# Side-chain replacements in an antibody Fv against SmbP

A helical histidine sits at the centre of this site on SmbP, a metal-binding protein from Gammaproteobacteria. In the starting antibody Fv, an aspartate, a tyrosine and a phenylalanine from heavy-chain loop CDR-H2 gather around it, while CDR-H1 and CDR-H3 reach residues nearby.

Target sequence: MKKIAFIGCALLLVSSLGFAKDDHHECESALDKLKAAGEQDFVSTGHHEHQQAKEAHASGDYKKCADQASKALDHLKQG

Starting Fv: VH: EVTLKESGPALVKPTQTLTLTCTFSGFSFSEYGTILGWIRQPPGKALEWLANIDDYDFKLYNPSLKNRLTISKDTSKNQVVLTMTNMDPVDTATYYCARSHSRYFAVWGQGTMVTVSS VL: DIQMTQSPSSLSASVGDRVTITCLASEDIDDSLAWYQQKPGKAPKLLIYAADTLESGVPSRFSGSGSGTDYTLTISSLQPEDFATYYCQQYDDTPPTFGGGTKVEIK

In silico complex, binder last:
Amino acid sequence: MKKIAFIGCALLLVSSLGFAKDDHHECESALDKLKAAGEQDFVSTGHHEHQQAKEAHASGDYKKCADQASKALDHLKQG
Amino acid sequence: EVTLKESGPALVKPTQTLTLTCTFSGFSFSEYGTILGWIRQPPGKALEWLANIDDYDFKLYNPSLKNRLTISKDTSKNQVVLTMTNMDPVDTATYYCARSHSRYFAVWGQGTMVTVSS
Amino acid sequence: DIQMTQSPSSLSASVGDRVTITCLASEDIDDSLAWYQQKPGKAPKLLIYAADTLESGVPSRFSGSGSGTDYTLTISSLQPEDFATYYCQQYDDTPPTFGGGTKVEIK
Repeated sequence: MKKIAFIGCALLLVSSLGFAKDDHHECESALDKLKAAGEQDFVSTGHHEHQQAKEAHASGDYKKCADQASKALDHLKQG
Repeated sequence: EVTLKESGPALVKPTQTLTLTCTFSGFSFSEYGTILGWIRQPPGKALEWLANIDDYDFKLYNPSLKNRLTISKDTSKNQVVLTMTNMDPVDTATYYCARSHSRYFAVWGQGTMVTVSS
Repeated sequence: DIQMTQSPSSLSASVGDRVTITCLASEDIDDSLAWYQQKPGKAPKLLIYAADTLESGVPSRFSGSGSGTDYTLTISSLQPEDFATYYCQQYDDTPPTFGGGTKVEIK
């Protein structure tokens, strides 16, 4: 959940801690969906994005990981 | 208490392959977001990051050294292994293992000095 | 690669002095900066991350400041145990890179 469900101080607390956790969980959720994908499974820049996401994960940059993994998912071949 | 300890040869000849082992305790790769890295420091010089490995077994290497480095882990032994090929006297340094938070290094091992000489 | 330039390379100061060490990044690093203390024969020890956040257990006489490309470590009242070399490190982009260090000597 990227939006904070509730109001006031809870929103601020969730946005600071939840932001980091949300990116990390989003990163790993997307990477898990890509687990079986090889280079031949992507179109466009998808393979590059998949590799960038893995490297970002290894660096601890979970925002970049989530962004790149999401783009890689968008570039999976249909069917 | 988190601890890390590096082990490996103190002396390596030019062209040989260096293998370093980091043995750690107080955490494991089963913990959420575990990342370990290797950093080296030539005598009297700045620190240079070498490689990271994470709980997903993903790896990241310093681009200037990528063709010479391999990082791996043995989760059952709480160990991370760094291999560096084609050693040269300029690679003489203290080699550190460290636990990463984000991209900074929160806890360091004591380091192990590696001398590359004929 | 982002280059980190520390100054001064060394300094001498007395116990009780205010010490300031600067670190310049070759490009904006968005407060993604850590400071380390290293004593002779020992591993680096993390002091500060995110430019100004003090690591747990680090004395409050240490502080960090700055933004963009310009960052500063301050020791408000130098103690005998602060004799060490200090390094900055950026973690905005890969590879993470370190400054050349500042050796602090106590008279």

Numbering is sequential along each chain and follows no antibody scheme. Structures and outcomes alike are computed, so each verdict comes from a prediction rather than an assay.

## Step 1: heavy-chain tyrosine 56 to arginine, arginine 103 to asparagine

Heavy-chain Tyr56 in CDR-H2 lies against target Glu28 and His57 and hydrogen-bonds to Asp32. Heavy-chain Arg103 in CDR-H3 rests on target Ser59 and forms a salt bridge with Asp61.

Replacing both appears to impair predicted binding severely, and the variant has no reliable pose. Losing a ring and a charge pair together could explain that, but their shares cannot be separated.

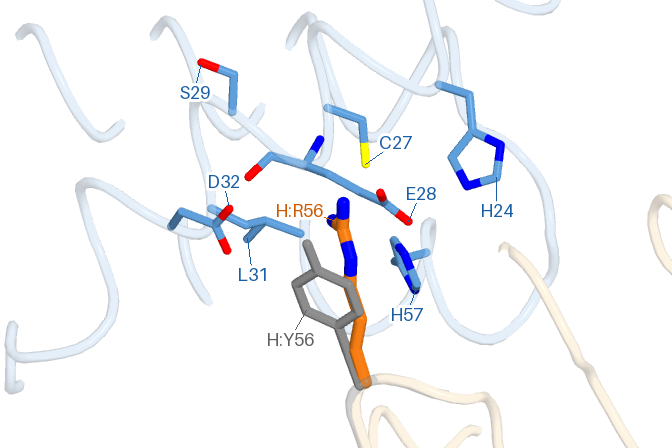
Heavy-chain tyrosine 56 to arginine, overlaid on the earlier pose, with the old side chain gray, the new one orange, and target residues including Glu28, Asp32 and His57 blue. These views use one predicted model apiece and draw its polar contacts as dashes; the discussion ignores those that don't recur across predictions.

## Step 2: heavy-chain phenylalanine 58 to methionine, arginine 103 to glutamate

Heavy-chain Phe58 in CDR-H2 covers target Leu31, Lys54 and His57, and Arg103 pairs with target Asp61.

Once these replacements are made, the binder is expected to grip far more loosely than the starting design. Its placement is uncertain. Glutamate probably repels Asp61, and flexible methionine may fill the ring's space poorly.

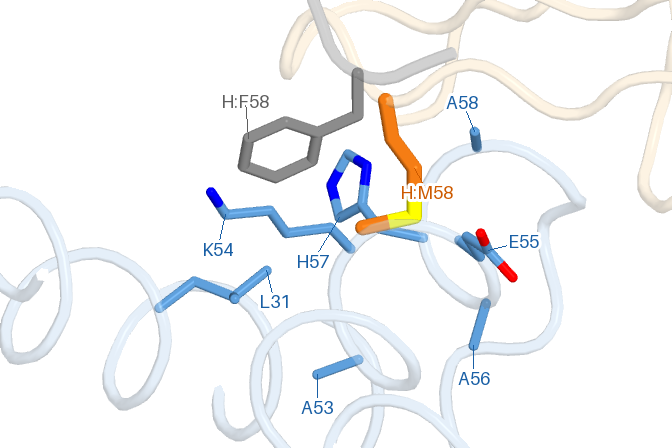
Heavy-chain phenylalanine 58 to methionine, overlaid on the earlier pose near target Leu31, Lys54 and His57.

## Step 3: heavy-chain isoleucine 35 to glycine

Heavy-chain Ile35 in CDR-H1 only brushes target His57 through Gly60, plus Tyr62.

Compared with the starting design, the glycine variant is predicted to bind far worse, and no dependable pose emerges. Such light contacts hardly explain the loss. Perhaps isoleucine braces the binding loops, whereas glycine leaves a cavity and a looser backbone.

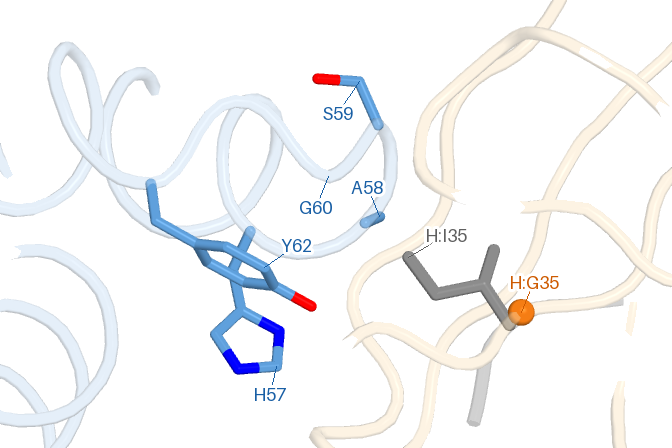
Heavy-chain isoleucine 35 to glycine, overlaid on the earlier pose near target His57, Ala58 and Tyr62.

## Step 4: heavy-chain tyrosine 32 to proline, aspartate 55 to tyrosine

Heavy-chain Tyr32 in CDR-H1 leans on and hydrogen-bonds to target His24 and His25. Asp55 in CDR-H2 sits near the like charge of target Glu28.

The pair appears to weaken modelled binding and leaves the pose unresolved. Any relief from charge repulsion seems outweighed, possibly by lost histidine contacts or by the new ring's bulk.

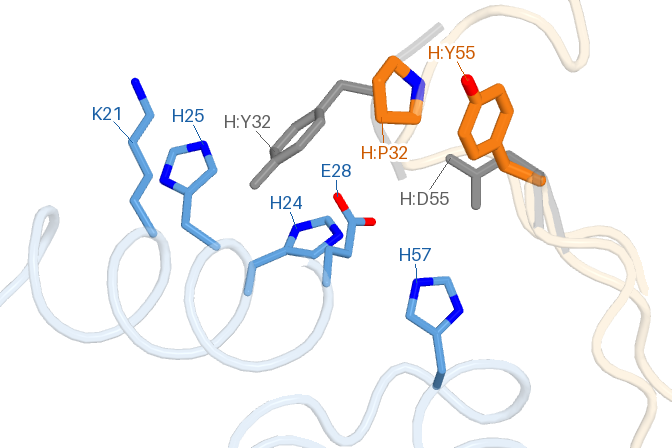
Heavy-chain tyrosine 32 to proline and aspartate 55 to tyrosine, overlaid on the earlier pose near target His24, His25 and Glu28.

## Step 5: heavy-chain isoleucine 35 to alanine, arginine 103 to asparagine

Heavy-chain Ile35 skims the target where a helix runs into a loop, and heavy-chain Arg103 pairs with that loop's Asp61.

With both replaced, the predicted grip is much looser, and the new contacts cannot be trusted. Alanine may leave a gap as glycine would, and neutral asparagine cannot form a salt bridge.

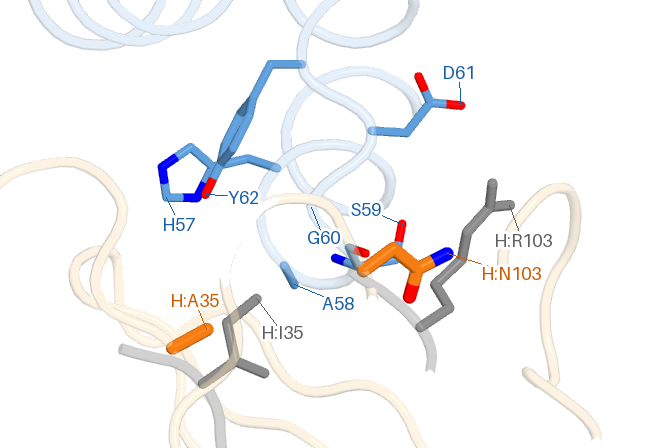
Heavy-chain isoleucine 35 to alanine and arginine 103 to asparagine, with target His57 through Tyr62.

## Step 6: heavy-chain phenylalanine 58 to valine, arginine 103 to methionine

Heavy-chain Phe58 spans target Leu31, Lys54 and His57, while Arg103 meets target Ser59 and Asp61.

This variant's computed binding is judged far worse than the starting design's, with no convincing pose. Valine probably lacks the ring's reach, and methionine offers length without charge. Either could account for the drop.

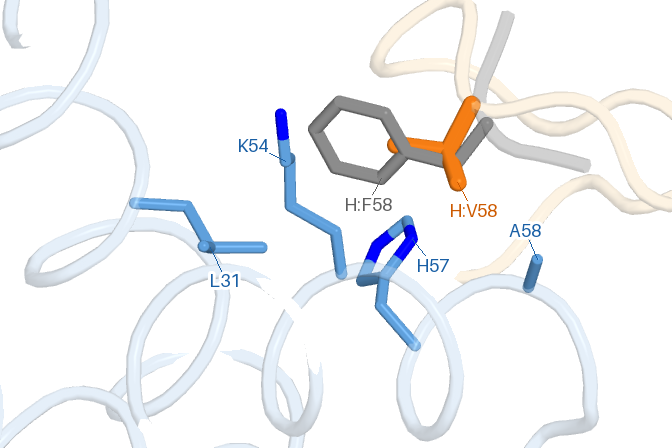
Heavy-chain phenylalanine 58 to valine, with target Leu31, Lys54, His57 and Ala58.

## Step 7: heavy-chain aspartate 54 to serine

Heavy-chain Asp54 in CDR-H2 nestles against target His57 and Ala58, hydrogen-bonding to the histidine and to the alanine's backbone.

Serine appears to reduce predicted binding sharply, so the starting design stays. No reliable pose shows why. With these particular surrounding loops, the binder may depend on aspartate's longer reach.

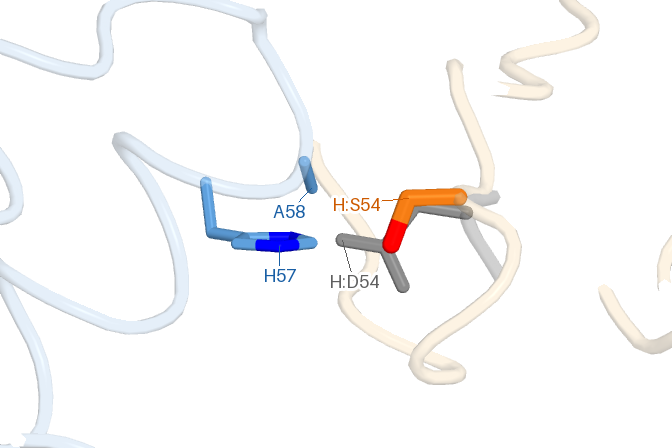
Heavy-chain aspartate 54 to serine, overlaid on the earlier pose near target His57 and Ala58.

## Step 8: heavy-chain serine 102 to lysine

Heavy-chain Ser102 in CDR-H3 grazes target Ser59 and Gly60.

Once lysine is in place, the binder is predicted to grip more tightly, and the replacement is carried forward. Lys102 merely brushes target Gly60, so direct contacts do not explain the gain. Longer-range attraction to target Asp61 is one possibility.

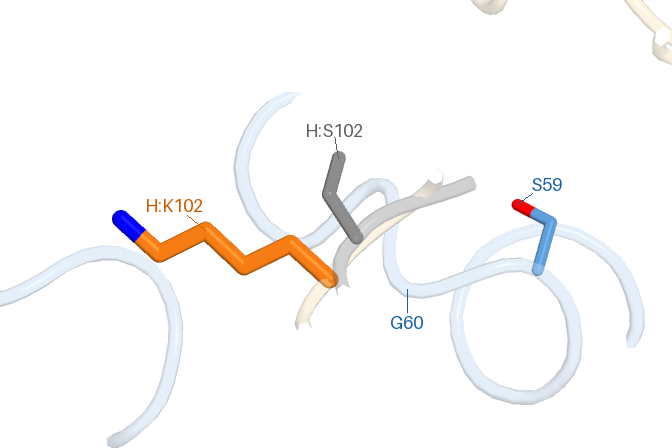
Heavy-chain serine 102 to lysine, with target Ser59 and Gly60.

## Step 9: heavy-chain serine 100 to leucine, histidine 101 to asparagine

Neither of these CDR-H3 residues has a lasting contact with the target.

Against the best design so far, the double variant's predicted binding is judged better, and both replacements are kept. Heavy-chain Leu100 lightly meets target Ser59, Asn101 still makes no steady contact, and heavy-chain Ile35 now settles against target Ala58. This suggests that the loops seat better, though neither replacement can be credited alone.

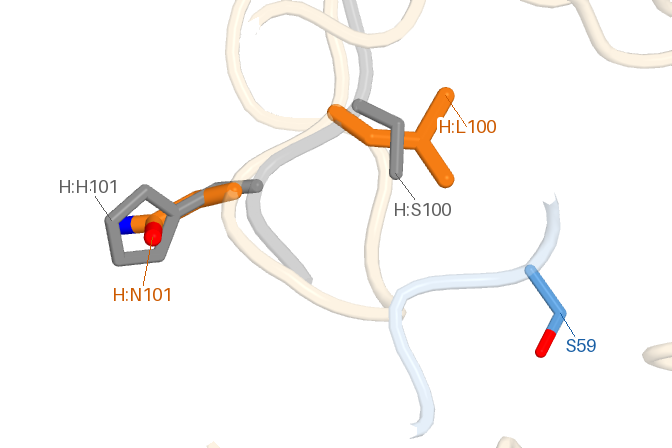
Heavy-chain serine 100 to leucine and histidine 101 to asparagine, with target Ser59.

## Step 10: heavy-chain aspartate 54 to serine, phenylalanine 58 to glycine

Heavy-chain Asp54 hydrogen-bonds to target His57 and the Ala58 backbone, and heavy-chain Phe58 lies across target Leu31, Lys54 and His57.

The combination appears to damage modelled binding badly and is dropped. Ser54 keeps the His57 bond but loses the backbone bond, and Gly58 scarcely reaches the target. Heavy-chain Ile35 and Tyr56 gain contacts, Asp55 moves away from target Glu28, and Tyr32 lets go of target His24. The interface may be shifting around the hole left by the ring.

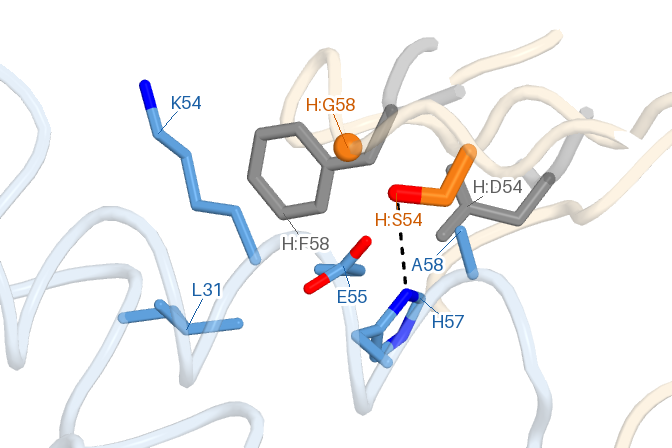
Heavy-chain aspartate 54 to serine and phenylalanine 58 to glycine, with target Leu31, Lys54, His57 and Ala58.

## Step 11: heavy-chain isoleucine 35 to valine

Heavy-chain Ile35 rests against target Ala58.

Once it is shortened to valine, the binder is expected to hold more loosely, so isoleucine stays. Val35 makes only glancing contact with target His57, Ala58 and Tyr62. Valine retains the branching and hydrophobicity, which suggests that the missing carbon is needed for reach.

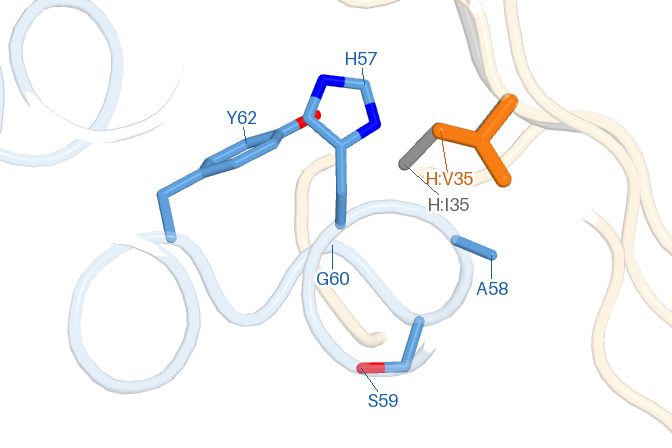
Heavy-chain isoleucine 35 to valine, with target His57, Ala58 and Tyr62.

## Step 12: heavy-chain asparagine 52 to leucine, lysine 102 to isoleucine

Heavy-chain Asn52 in CDR-H2 hydrogen-bonds to the backbone of target Ala58. In the best design so far, Lys102 skims target Ser59, Gly60 and Tyr62.

The variant is predicted to bind far worse than that design and has no trustworthy pose. Leucine's side chain cannot hydrogen-bond and isoleucine removes a positive charge, so either loss may be responsible.

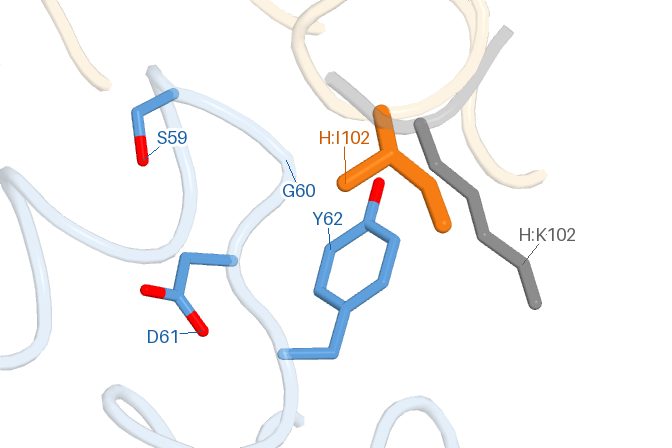
Heavy-chain lysine 102 to isoleucine, overlaid on the earlier pose near target Ser59 through Tyr62.

## Step 13: heavy-chain glycine 33 to valine, isoleucine 35 to leucine

Heavy-chain Gly33 in CDR-H1 just reaches target His24 and Tyr62, while Ile35 sits on target Ala58.

These replacements appear to impair predicted binding greatly, and neither is kept. The pose is uncertain, but valine may crowd or strain the loop, and leucine's different branching may fit poorly.

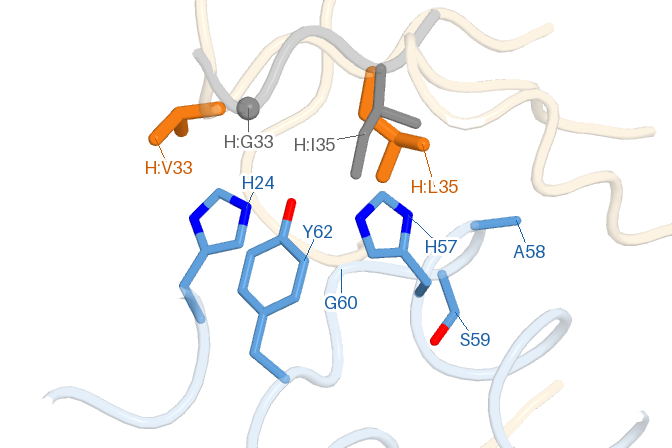
Heavy-chain glycine 33 to valine and isoleucine 35 to leucine, overlaid on the earlier pose near target His24, Ala58 and Tyr62.

## Step 14: heavy-chain tyrosine 32 to proline, aspartate 54 to serine

Heavy-chain Tyr32 lies against and hydrogen-bonds to target His24. Heavy-chain Asp54 bonds to target His57 and the Ala58 backbone.

Once both replacements are made, the binder is predicted to grip more tightly than the best design so far, and both are carried forward. Pro32 only grazes His24 and Ser54 retains just the His57 bond, so the contacts do not explain the gain.

The same serine fares badly alone in step 7 and with Gly58 in step 10, and the proline belongs to a losing pair in step 4. Context seems to decide: proline may stiffen CDR-H1 in a way that suits the smaller serine and the altered CDR-H3.

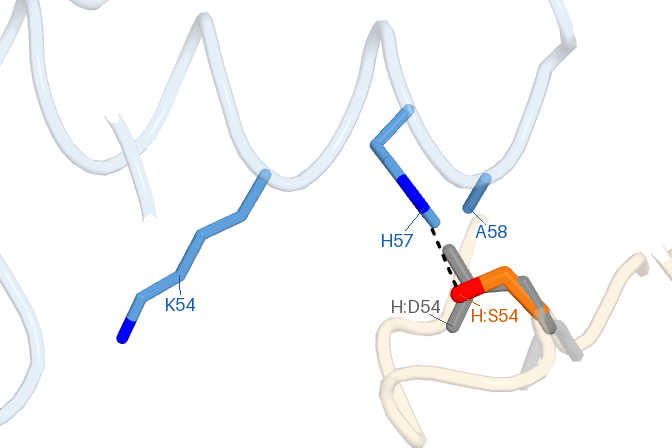
Heavy-chain aspartate 54 to serine, with target Lys54, His57 and Ala58.

## Step 15: light-chain threonine 94 to asparagine

Light-chain Thr94 in CDR-L3 makes faint contact with target Ser59.

The asparagine variant's computed binding is judged about equal to that of the best design so far, and threonine stays. Asn94 touches Ser59 just as lightly, while heavy-chain Leu60 loses its packing there. This edge of the interface seems to accept either small polar residue.

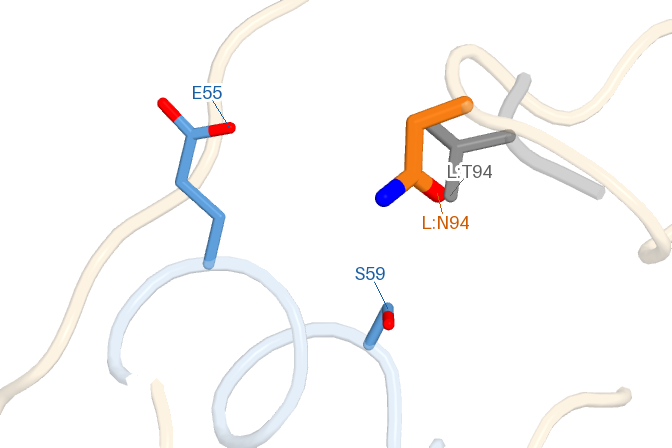
Light-chain threonine 94 to asparagine, with target Glu55 and Ser59.

## Step 16: heavy-chain tyrosine 56 to alanine

Heavy-chain Tyr56 lies along target Glu28, Asp32 and His57 and hydrogen-bonds to Asp32.

Alanine appears to weaken predicted binding drastically and is rejected. Only a slight touch on His57 remains. Because this replacement stands alone, it points to the tyrosine itself, whose ring probably bridges the target helices while its hydroxyl engages the carboxylate.

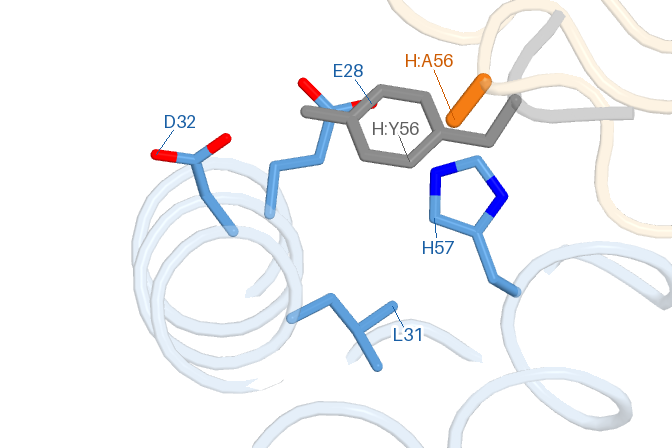
Heavy-chain tyrosine 56 to alanine, with target Glu28, Leu31, Asp32 and His57.

## Step 17: heavy-chain lysine 59 to tryptophan

Heavy-chain Lys59 in CDR-H2 brushes target Glu55 and Ala58.

With tryptophan there, the expected grip is looser, so lysine stays. Trp59 makes the same faint contacts, and neighbouring heavy-chain Leu60 no longer packs against target Ser59. That packing is also lost in step 15 without evident cost, so the likelier causes are the ring's bulk or the missing positive charge near Glu55.

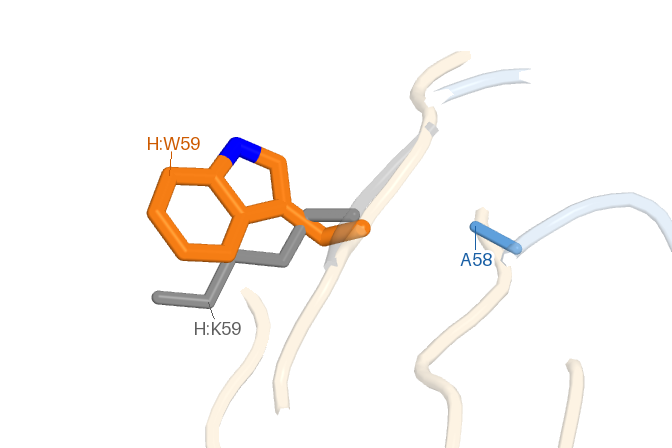
Heavy-chain lysine 59 to tryptophan, with target Ala58.

## The resulting design

The best design overall comes from step 14 and is predicted to bind far better than the start, with a confidently modelled interface. Its replacements are heavy-chain Pro32, Ser54, Leu100, Asn101 and Lys102.

Final Fv: VH: EVTLKESGPALVKPTQTLTLTCTFSGFSFSEPGTILGWIRQPPGKALEWLANISDYDFKLYNPSLKNRLTISKDTSKNQVVLTMTNMDPVDTATYYCARLNKRYFAVWGQGTMVTVSS VL: DIQMTQSPSSLSASVGDRVTITCLASEDIDDSLAWYQQKPGKAPKLLIYAADTLESGVPSRFSGSGSGTDYTLTISSLQPEDFATYYCQQYDDTPPTFGGGTKVEIK

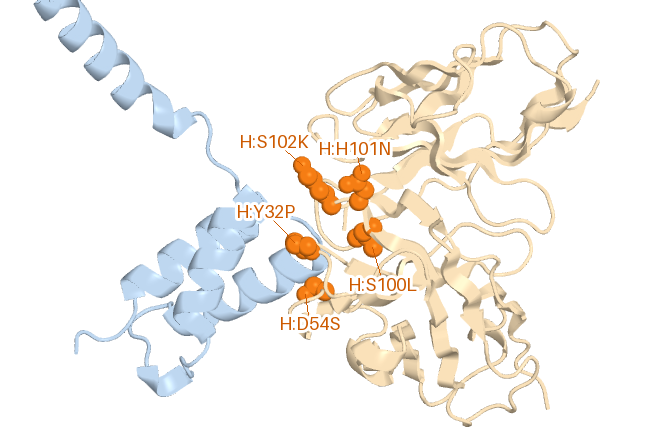
The whole final complex, with the target pale blue, the binder pale orange, and side chains that differ from the start as orange spheres.

## What SmbP wants from a binder

The predictions favor an interface carried by the heavy chain around target His57. The clearest preferences are for Tyr56, offering a ring and a hydrogen bond to target Asp32, and Ile35, long enough to reach target Ala58. They also favor aromatic Phe58 over target Leu31 and Lys54, polar Asn52 at the target's Ala58 backbone, and positive Arg103 opposite target Asp61, although these are only ever replaced alongside another residue. Heavy-chain Leu60 adds packing against target Glu55 and Ser59.

Around that core, the predictions favor lysines at heavy-chain 59 and 102, and Leu100 together with Asn101. Heavy-chain position 54 supplies a hydrogen bond to target His57, with serine coming out ahead only alongside Pro32 and the altered CDR-H3.

They argue against shrinking the CDR-H2 aromatics, trimming heavy-chain Ile35, and removing positive charge near the target's acidic residues.